# Nanobody mutations against an AsnC family protein

The target is an AsnC family protein from Rhodobacterales.

Target sequence: MRATFVQLRCKPGQTYKVAEQIMLKELHSELYSTSGDWDLLIKLYIPEDQDIGKFINEMLVDVAGVERSLTTLTFKAF

Starting nanobody, numbered sequentially along the chain: QVQLAESGGGLVQAGGSLRLSCAASGRDSSFDAMGWFRQAPGKERDFVAGIGVGDGSTYYADSVKGRFTITRDNYKNTLYLQMDSLKPEDTAVYYCKGGSYDERRFETTYVWGQGTLVTVSS

Predicted starting complex, target first:
């Protein structure tokens, strides 16, 4: 498994509520609030036989406060 | 480009039933997941039910399990919520949500409907 990073842009005022919902899913290895154009950064390990889009959409299906997500795949750890 | 339009809300007595519809229209109106949320006055928008478009997997909030059924008609590109055994606490504006994933850009995009009011009288 390789690390996958997901950034979330949340509706104004909803970031910590979204973070709480993500914590309850227990799918992440790390979760941070961040500065800039994105509000949350999630570190995940997605099984290589899973569809990335399906995984992300199912993880977020019950979360109201997310406006966008961006997935960054990794290839090599140094 | 993509729009979602809910319908089917209204006033119903406790114990009654309603069926909500959410029609998707516009260019690139395919989704990977869809769902229903609701917002009662003074409360945040809460999850009700969701469906994965590809495999048909369904998800329900505990408060509606056994009473509500989410389905999707791929031919009509329409999402449904059958609501049975309605309670006054189900009173809310119900919103349809569609999520898609752009595999080239690795991004999700979400579309929300305008909402339909459901009022359940005791």
């Amino acid at each position: 498994m390789r690390a996958t990073f997901v950034q979330l842009r949340c509706k104004p005022g909803q970031t910590y509520k979204v973070a709480e919902q993500i914590m309850l899913k227990e799918l992440h290895s790390e979760l941070y609030s961040t500065s800039g154009d994105w509000d949350l950064l999630i570190k995940l390990y997605i099984p290589e036989d899973q569809d990335i889009g399906k995984f992300i959409n199912e993880m977020l299906v019950d979360v109201a406060g997310v406006e966008r997500s961006l997935t960054t795949l990794t290839f090599k750890a140094f | 480009q993509v729009q979602l339009a809910e319908s089917g809300g209204g006033l119903v007595q406790a114990g009654g039933s309603l069926r909500l519809s959410c029609a998707a229209s516009g260019r690139d109106s395919s989704f990977d997941a869809m769902g229903w949320f609701r917002q009662a006055p003074g409360k945040e928008r809460d999850f009700v039910a969701g469906i994965g478009v590809g495999d048909g997997s369904t998800y329900y909030a505990d408060s509606v399990k056994g009473r509500f059924t989410i389905t999707r008609d791929n031919y009509k590109n329409t999402l449904y919520l059958q609501m049975d055994s309605l309670k006054p606490e189900d009173t809310a504006v119900y919103y349809c949500k569609g999520g898609s994933y752009d595999e080239r850009r690795f991004e999700t995009t979400y579309v929300w409907g305008q909402g339909t009011l459901v009022t359940v009288s005791s």

All structures and binding effects are model predictions, and experiments might show otherwise.

## Trial 1: G99Y+Y101H

Against the target, G99Y+Y101H makes for a much worse predicted binder than the parent, here the starting design. In the parent's CDR3, G99 grazes target N57 and Y101 rests on target I52 and G53. The variant cannot be placed reliably, so crowding at 99 and a smaller, more polar ring at 101 are only possible causes.

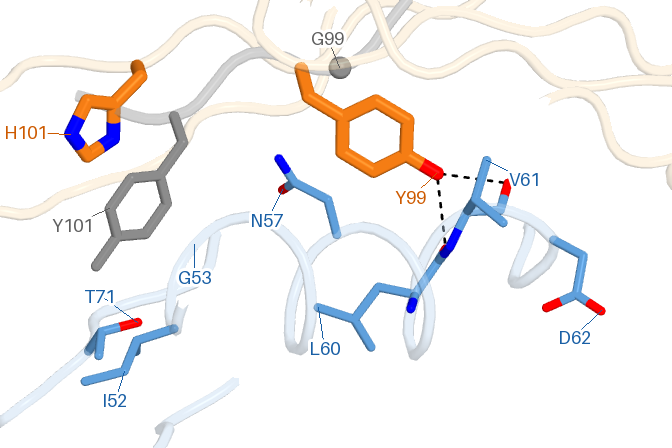
G99Y+Y101H near target I52, G53 and N57, with old side chains gray, new ones orange and target residues blue. Each close-up shows one of several predicted models, with close polar atoms joined by dashes; a bond that most other predictions lack is treated as absent in the text.

## Trial 2: Y59N+T108N

The predicted consequence of Y59N+T108N for complex formation is a large loss. In the parent, CDR2 residue Y59 hydrogen-bonds to target E58 and touches V61, while CDR3 residue T108 bonds to target S69 through both backbone and side chain. The variant's placement is uncertain, and neither mutation can be singled out.

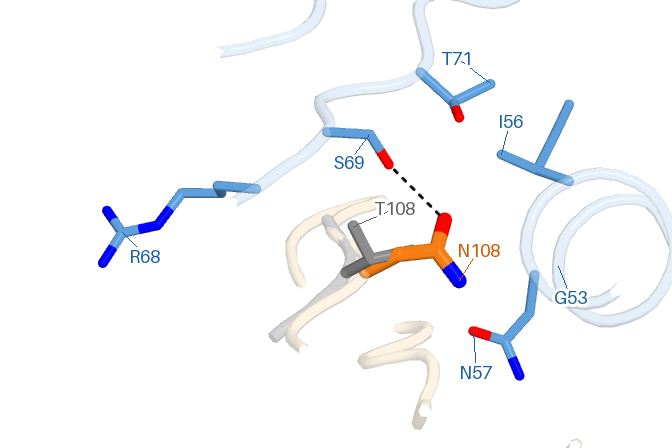
T108N with target N57, R68, S69 and T71.

## Trial 3: E107R+T108M

The E107R+T108M variant may well bind less tightly than the parent, according to the prediction. No dependable complex emerges. Arginine would replace a CDR3 salt bridge to target R68 with like charges, and methionine lacks the hydroxyl that T108 offers target S69. Either change could contribute.

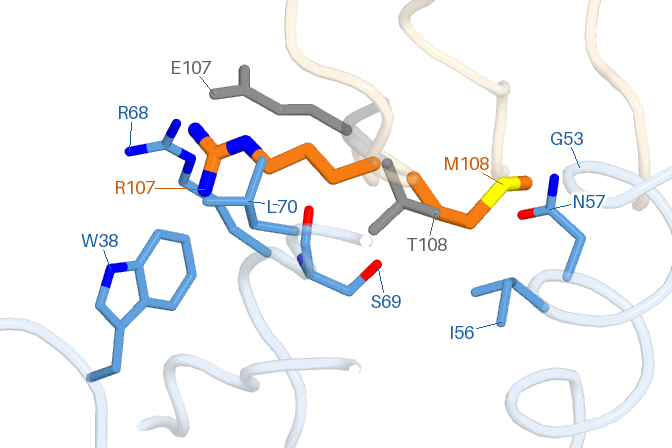
E107R+T108M, laid onto the parent's pose, with target R68, S69 and L70.

## Trial 4: S100F

S100F leaves predicted binding essentially unchanged, and the parent is kept. S100, in CDR3, only brushes target N57, and phenylalanine finds no lasting partner. Binder Y59 gains packing against target E58 while binder D32 leaves target N57. A hydrophobic ring that stays unburied presumably adds little.

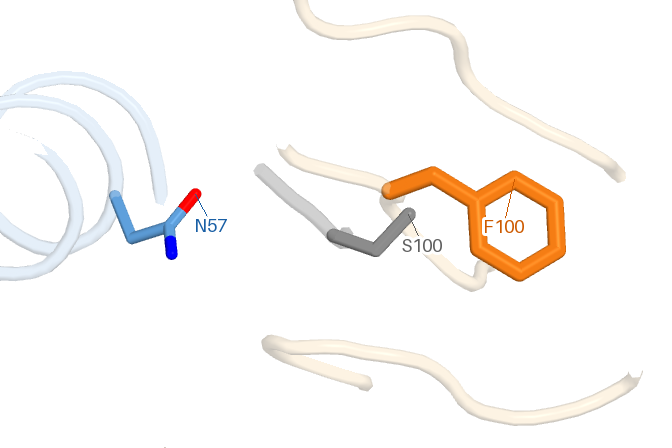
S100F with target N57.

## Trial 5: G99A+F106T

For G99A+F106T, the computed effect on complex formation is a loss. The parent's F106, in CDR3, lies against target T71 and L73 and shares a backbone hydrogen bond with T71. Threonine offers less nonpolar surface, and alanine may restrict the loop at 99, but the variant's pose is too uncertain to test either idea.

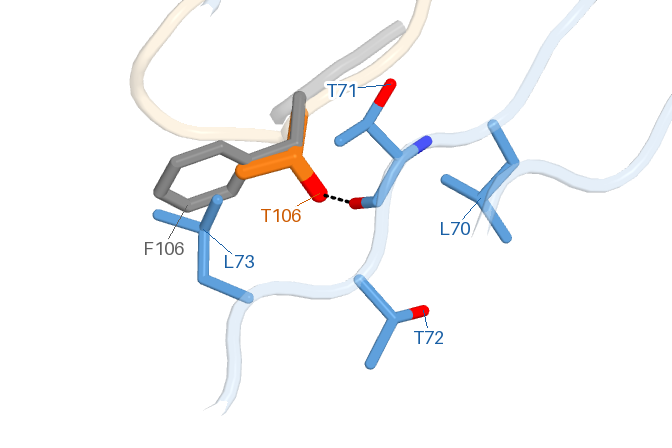
F106T with target L70, T71, T72 and L73.

## Trial 6: S100T+Y101W

The S100T+Y101W variant is expected to bind more tightly and becomes the parent. T100 has no persistent contact, while W101 occupies the tyrosine's place on target I52 and G53. Binder Y110 also gains a backbone hydrogen bond with target E67. The broader indole plausibly covers this helix better, since glycine leaves room for a flat ring, although the two mutations are not separated.

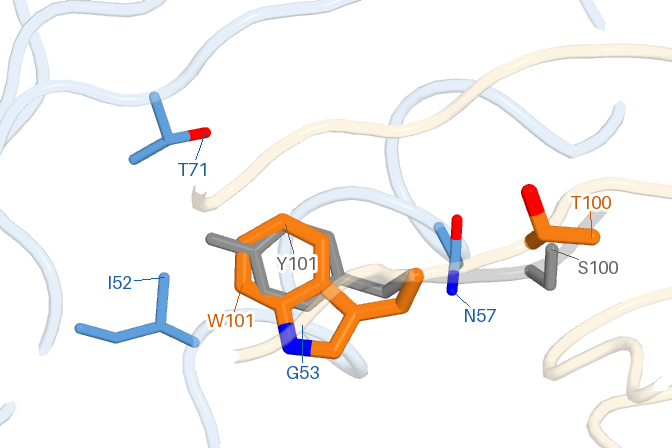
S100T+Y101W with target I52, G53, N57 and T71.

## Trial 7: Y59R

Y59R makes for a binder of about the same predicted strength, and tyrosine stays. Arginine gives up the packing against target E58 and V61, but bonds to the E58 backbone and forms a salt bridge with target D62. It also approaches the positively charged target K25, so gains and losses may cancel.

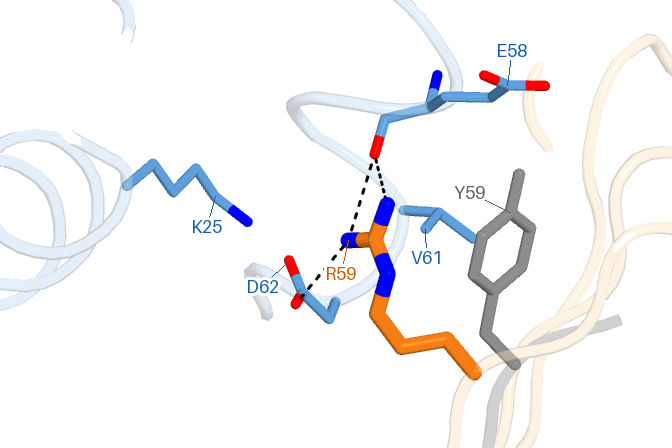
Y59R with target K25, E58, V61 and D62.

## Trial 8: G52N

The modelled consequence of G52N for complex formation is a gain, and the mutation is carried forward. This CDR2 glycine has no stable contact, and asparagine only skims target K54 and E58. Such light contacts do not explain the result, though replacing glycine might steady the loop.

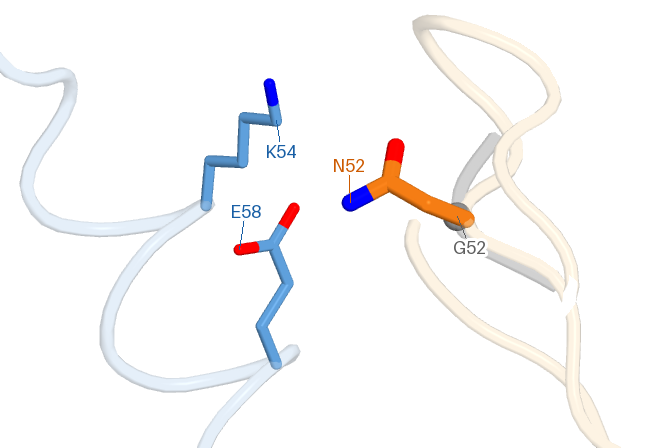
G52N with target K54 and E58.

## Trial 9: F106Q

Taken alone, F106Q is predicted to bind less tightly than the parent. Binder F106 at this stage contacts target I52, T71 and L73. Glutamine keeps the T71 packing and backbone bond but loses both aliphatic partners, suggesting that the ring's hydrophobic contacts matter.

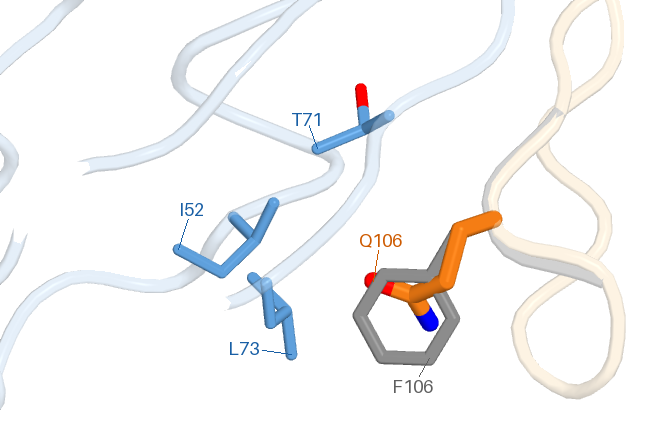
F106Q with target I52, T71 and L73.

## Trial 10: E107T+Y110I

E107T+Y110I, both in CDR3, makes for a better predicted binder and becomes the parent. T107 gives up the salt bridge to target R68 but still touches L70. I110 loses target L60 while retaining V66 and the backbone bond with E67. Binder W101 now reaches target I56, and binder T108 rearranges its bonds to target S69. Both new residues are β-branched and may favor an extended conformation alongside the target strand, but their separate contributions are unknown.

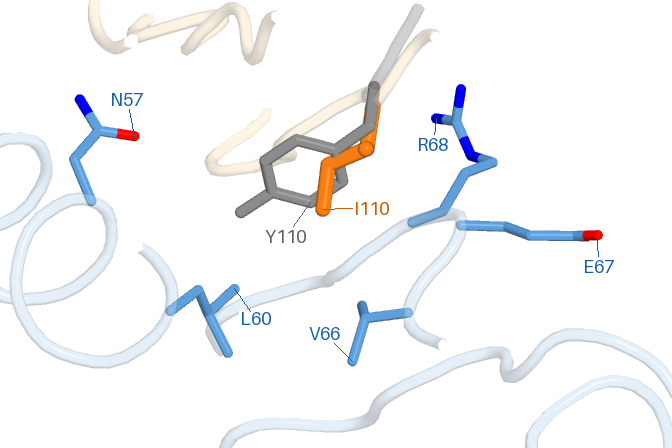
Y110I with target L60, V66, E67 and R68.

## Trial 11: W101K

The computed effect of W101K on complex formation is a large loss. Tryptophan covers target I52, G53 and I56, whereas lysine holds no consistent contact, and binder T108 loses some hydrogen bonding to target S69. A flexible, charged chain appears a poor substitute for a ring on this nonpolar patch.

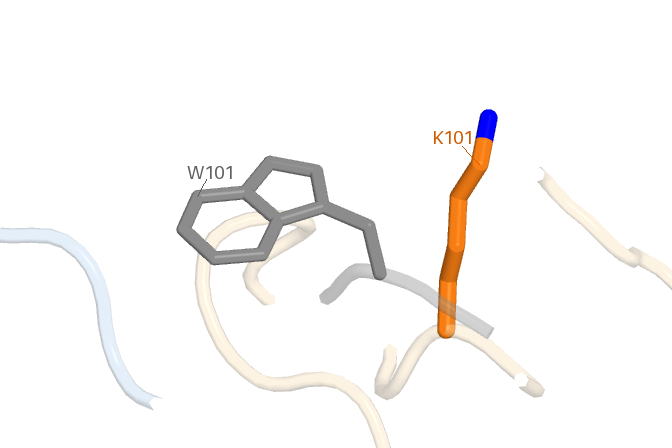
W101K, with the parent laid onto the variant's pose and no target residue close enough to be drawn.

## Trial 12: D55S+T107F

The D55S+T107F variant is expected to bind far less tightly than the parent. Serine, in CDR2, removes a salt bridge to target K54 along with an unfavorable approach to E58. F107 touches target R68 as well as L70, yet binder F47 and Y59 lose target V61, and binder W101 loses target I56. The lost charge pair or the added bulk may shift the interface.

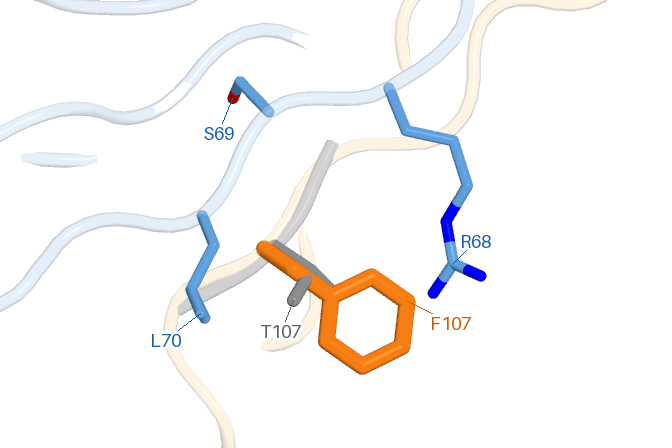
T107F with target R68, S69 and L70.

## Trial 13: F106T+T109E

F106T+T109E makes for a worse binder in the model. In CDR3, E109 upgrades a hydrogen bond with target R68 to a salt bridge. T106 bonds to the target T71 backbone but loses I52 and L73, and binder T108 drops a bond to target S69. The resemblance to F106Q suggests that lost hydrophobic packing contributes, although E109 is not tested alone.

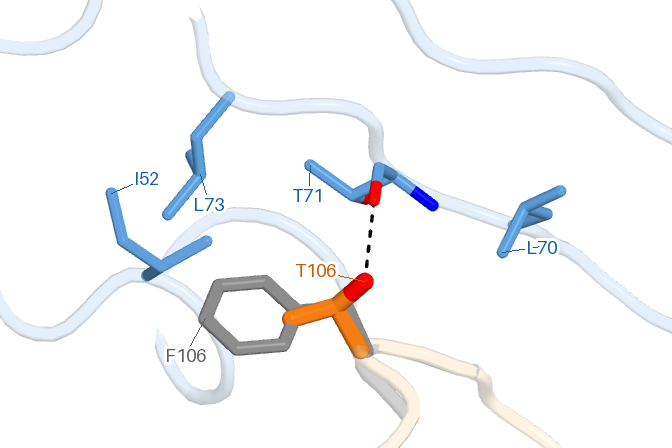
F106T with target I52, L70, T71 and L73.

## Trial 14: Y59D+T107N

For complex formation, Y59D+T107N brings a large predicted loss. Aspartate abandons target V61 and sits near the like-charged D62, and binder F47 also loses V61. N107 still touches target L70 but is not β-branched. Binder N52 gains a hydrogen bond to target E58, and binder W101 reaches target T71. Repulsion at 59 is a plausible cause, given that arginine is tolerated there, but N107 may share responsibility.

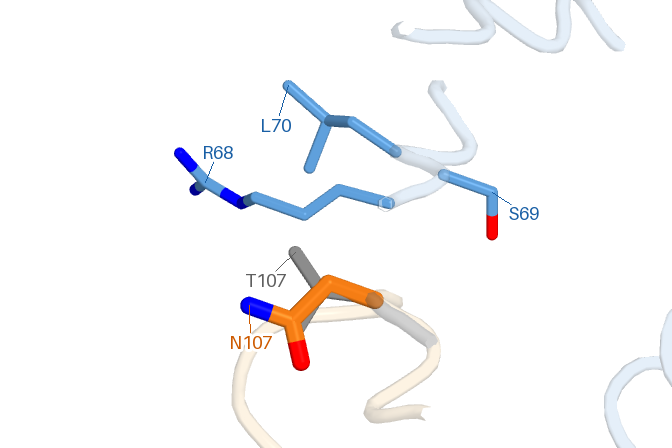
T107N with target R68, S69 and L70.

## Trial 15: T109Q

On its own, T109Q is predicted to bind less tightly than the parent. Threonine hydrogen-bonds to target R68, whereas glutamine merely lies against it. The missing bond or the loss of β-branching may be responsible. The latter would also fit the T109E-containing variant, which fares worse despite its salt bridge.

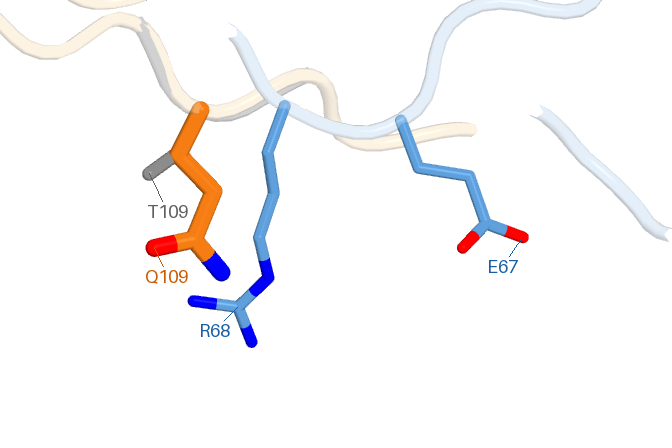
T109Q with target E67 and R68.

## Trial 16: G50I+Y59F

G50I+Y59F makes for a much weaker predicted binder. In the parent's CDR2, G50 grazes target V61 and Y59 rests against it. Isoleucine could crowd this spot, while phenylalanine removes only a hydroxyl. With no reliable structure for the variant, that reading remains tentative.

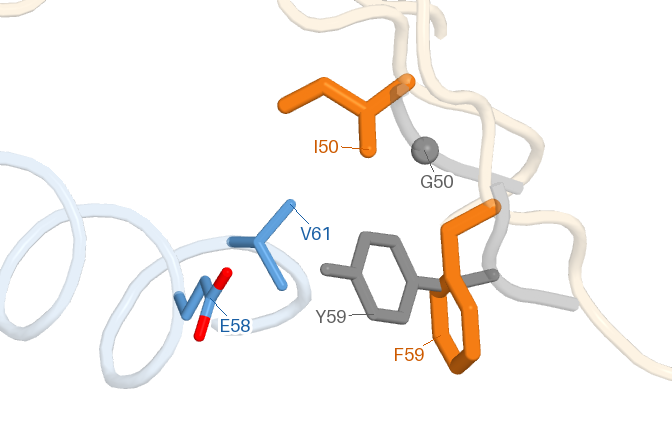
G50I+Y59F with target E58 and V61.

## Trial 17: F106S

The modelled consequence of F106S for complex formation is a large loss. Like glutamine and threonine, serine preserves the backbone bond with target T71 but loses I52 and L73. It is the smallest of the three and presumably leaves this hydrophobic surface most exposed.

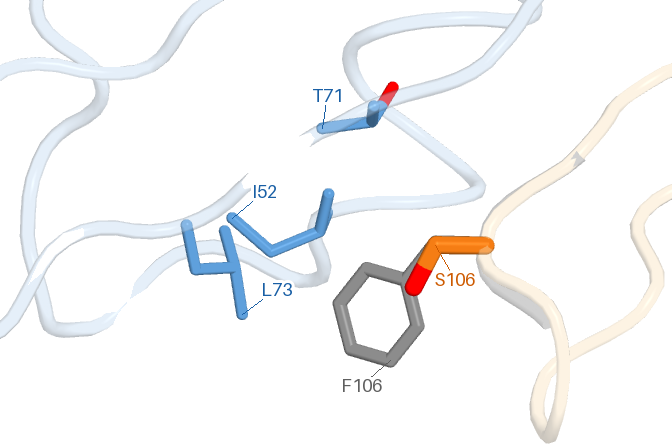
F106S with target I52, T71 and L73.

## Trial 18: K97I

Taken alone, K97I is expected to bind far less tightly than the parent. K97, at the base of CDR3, hydrogen-bonds to the backbone of target L60 and V63, where a helix ends and turns into a loop. Isoleucine has no side-chain donor for these carbonyls, which may explain why the variant cannot be positioned with confidence.

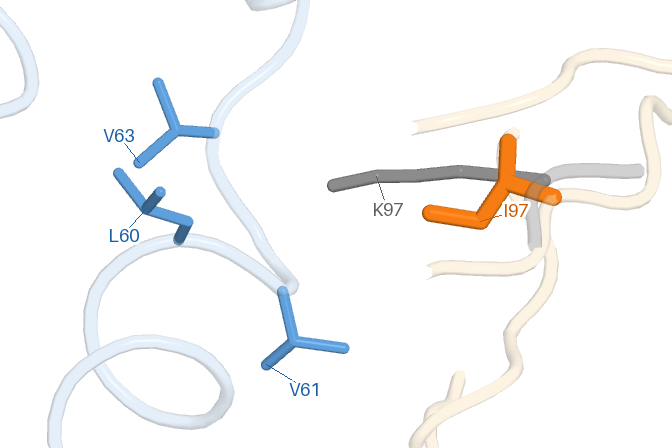
K97I with target L60, V61 and V63.

## Final design

The best design carries G52N+S100T+Y101W+E107T+Y110I. Its predicted binding is far better than that of the starting nanobody, and its interface is modelled with confidence.

Final sequence: QVQLAESGGGLVQAGGSLRLSCAASGRDSSFDAMGWFRQAPGKERDFVAGINVGDGSTYYADSVKGRFTITRDNYKNTLYLQMDSLKPEDTAVYYCKGGTWDERRFTTTIVWGQGTLVTVSS

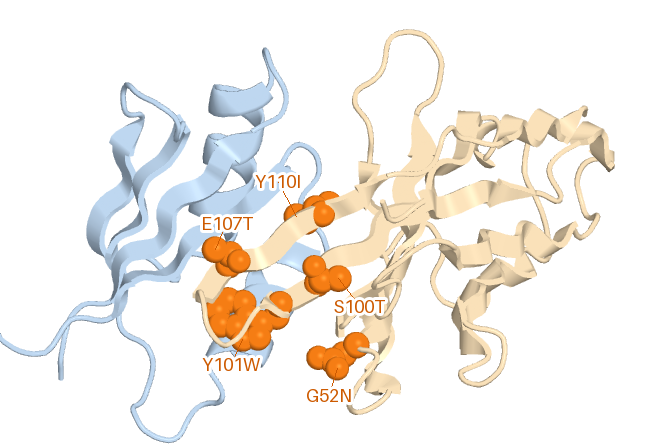
The whole final complex, with the target pale blue, the binder pale orange and side chains that differ from the start as orange spheres.

## What the predictions favor

The predictions favor a CDR3 that runs alongside the target strand, with binder residues 106, 108 and 110 making backbone hydrogen bonds to target T71, S69 and E67. The preferred side chains are threonine at 107 to 109 and isoleucine at 110, although only T109 is supported by a single mutation.

Single mutations give the clearest evidence for three binder anchors. Position 101 favors a large aromatic over target I52, G53 and I56. Position 106 favors a hydrophobic ring against target I52, T71 and L73. Position 97 favors lysine, which can donate hydrogen bonds to the target L60 and V63 backbone.

In CDR2, asparagine is preferred to glycine at 52, and 59 accepts tyrosine or arginine. Binder D55 pairs with target K54. Framework residues F37, F47 and W112 cover target V61 to A64, and binder E44 pairs with target K17, but none of these framework positions is varied.

The changes to avoid are polar replacements for the rings at 101 and 106, and a purely nonpolar residue at 97. Bulk at 50 or 99 and an acid at 59 are also suspect, though tested only in pairs. Added salt bridges do not by themselves ensure tighter predicted binding.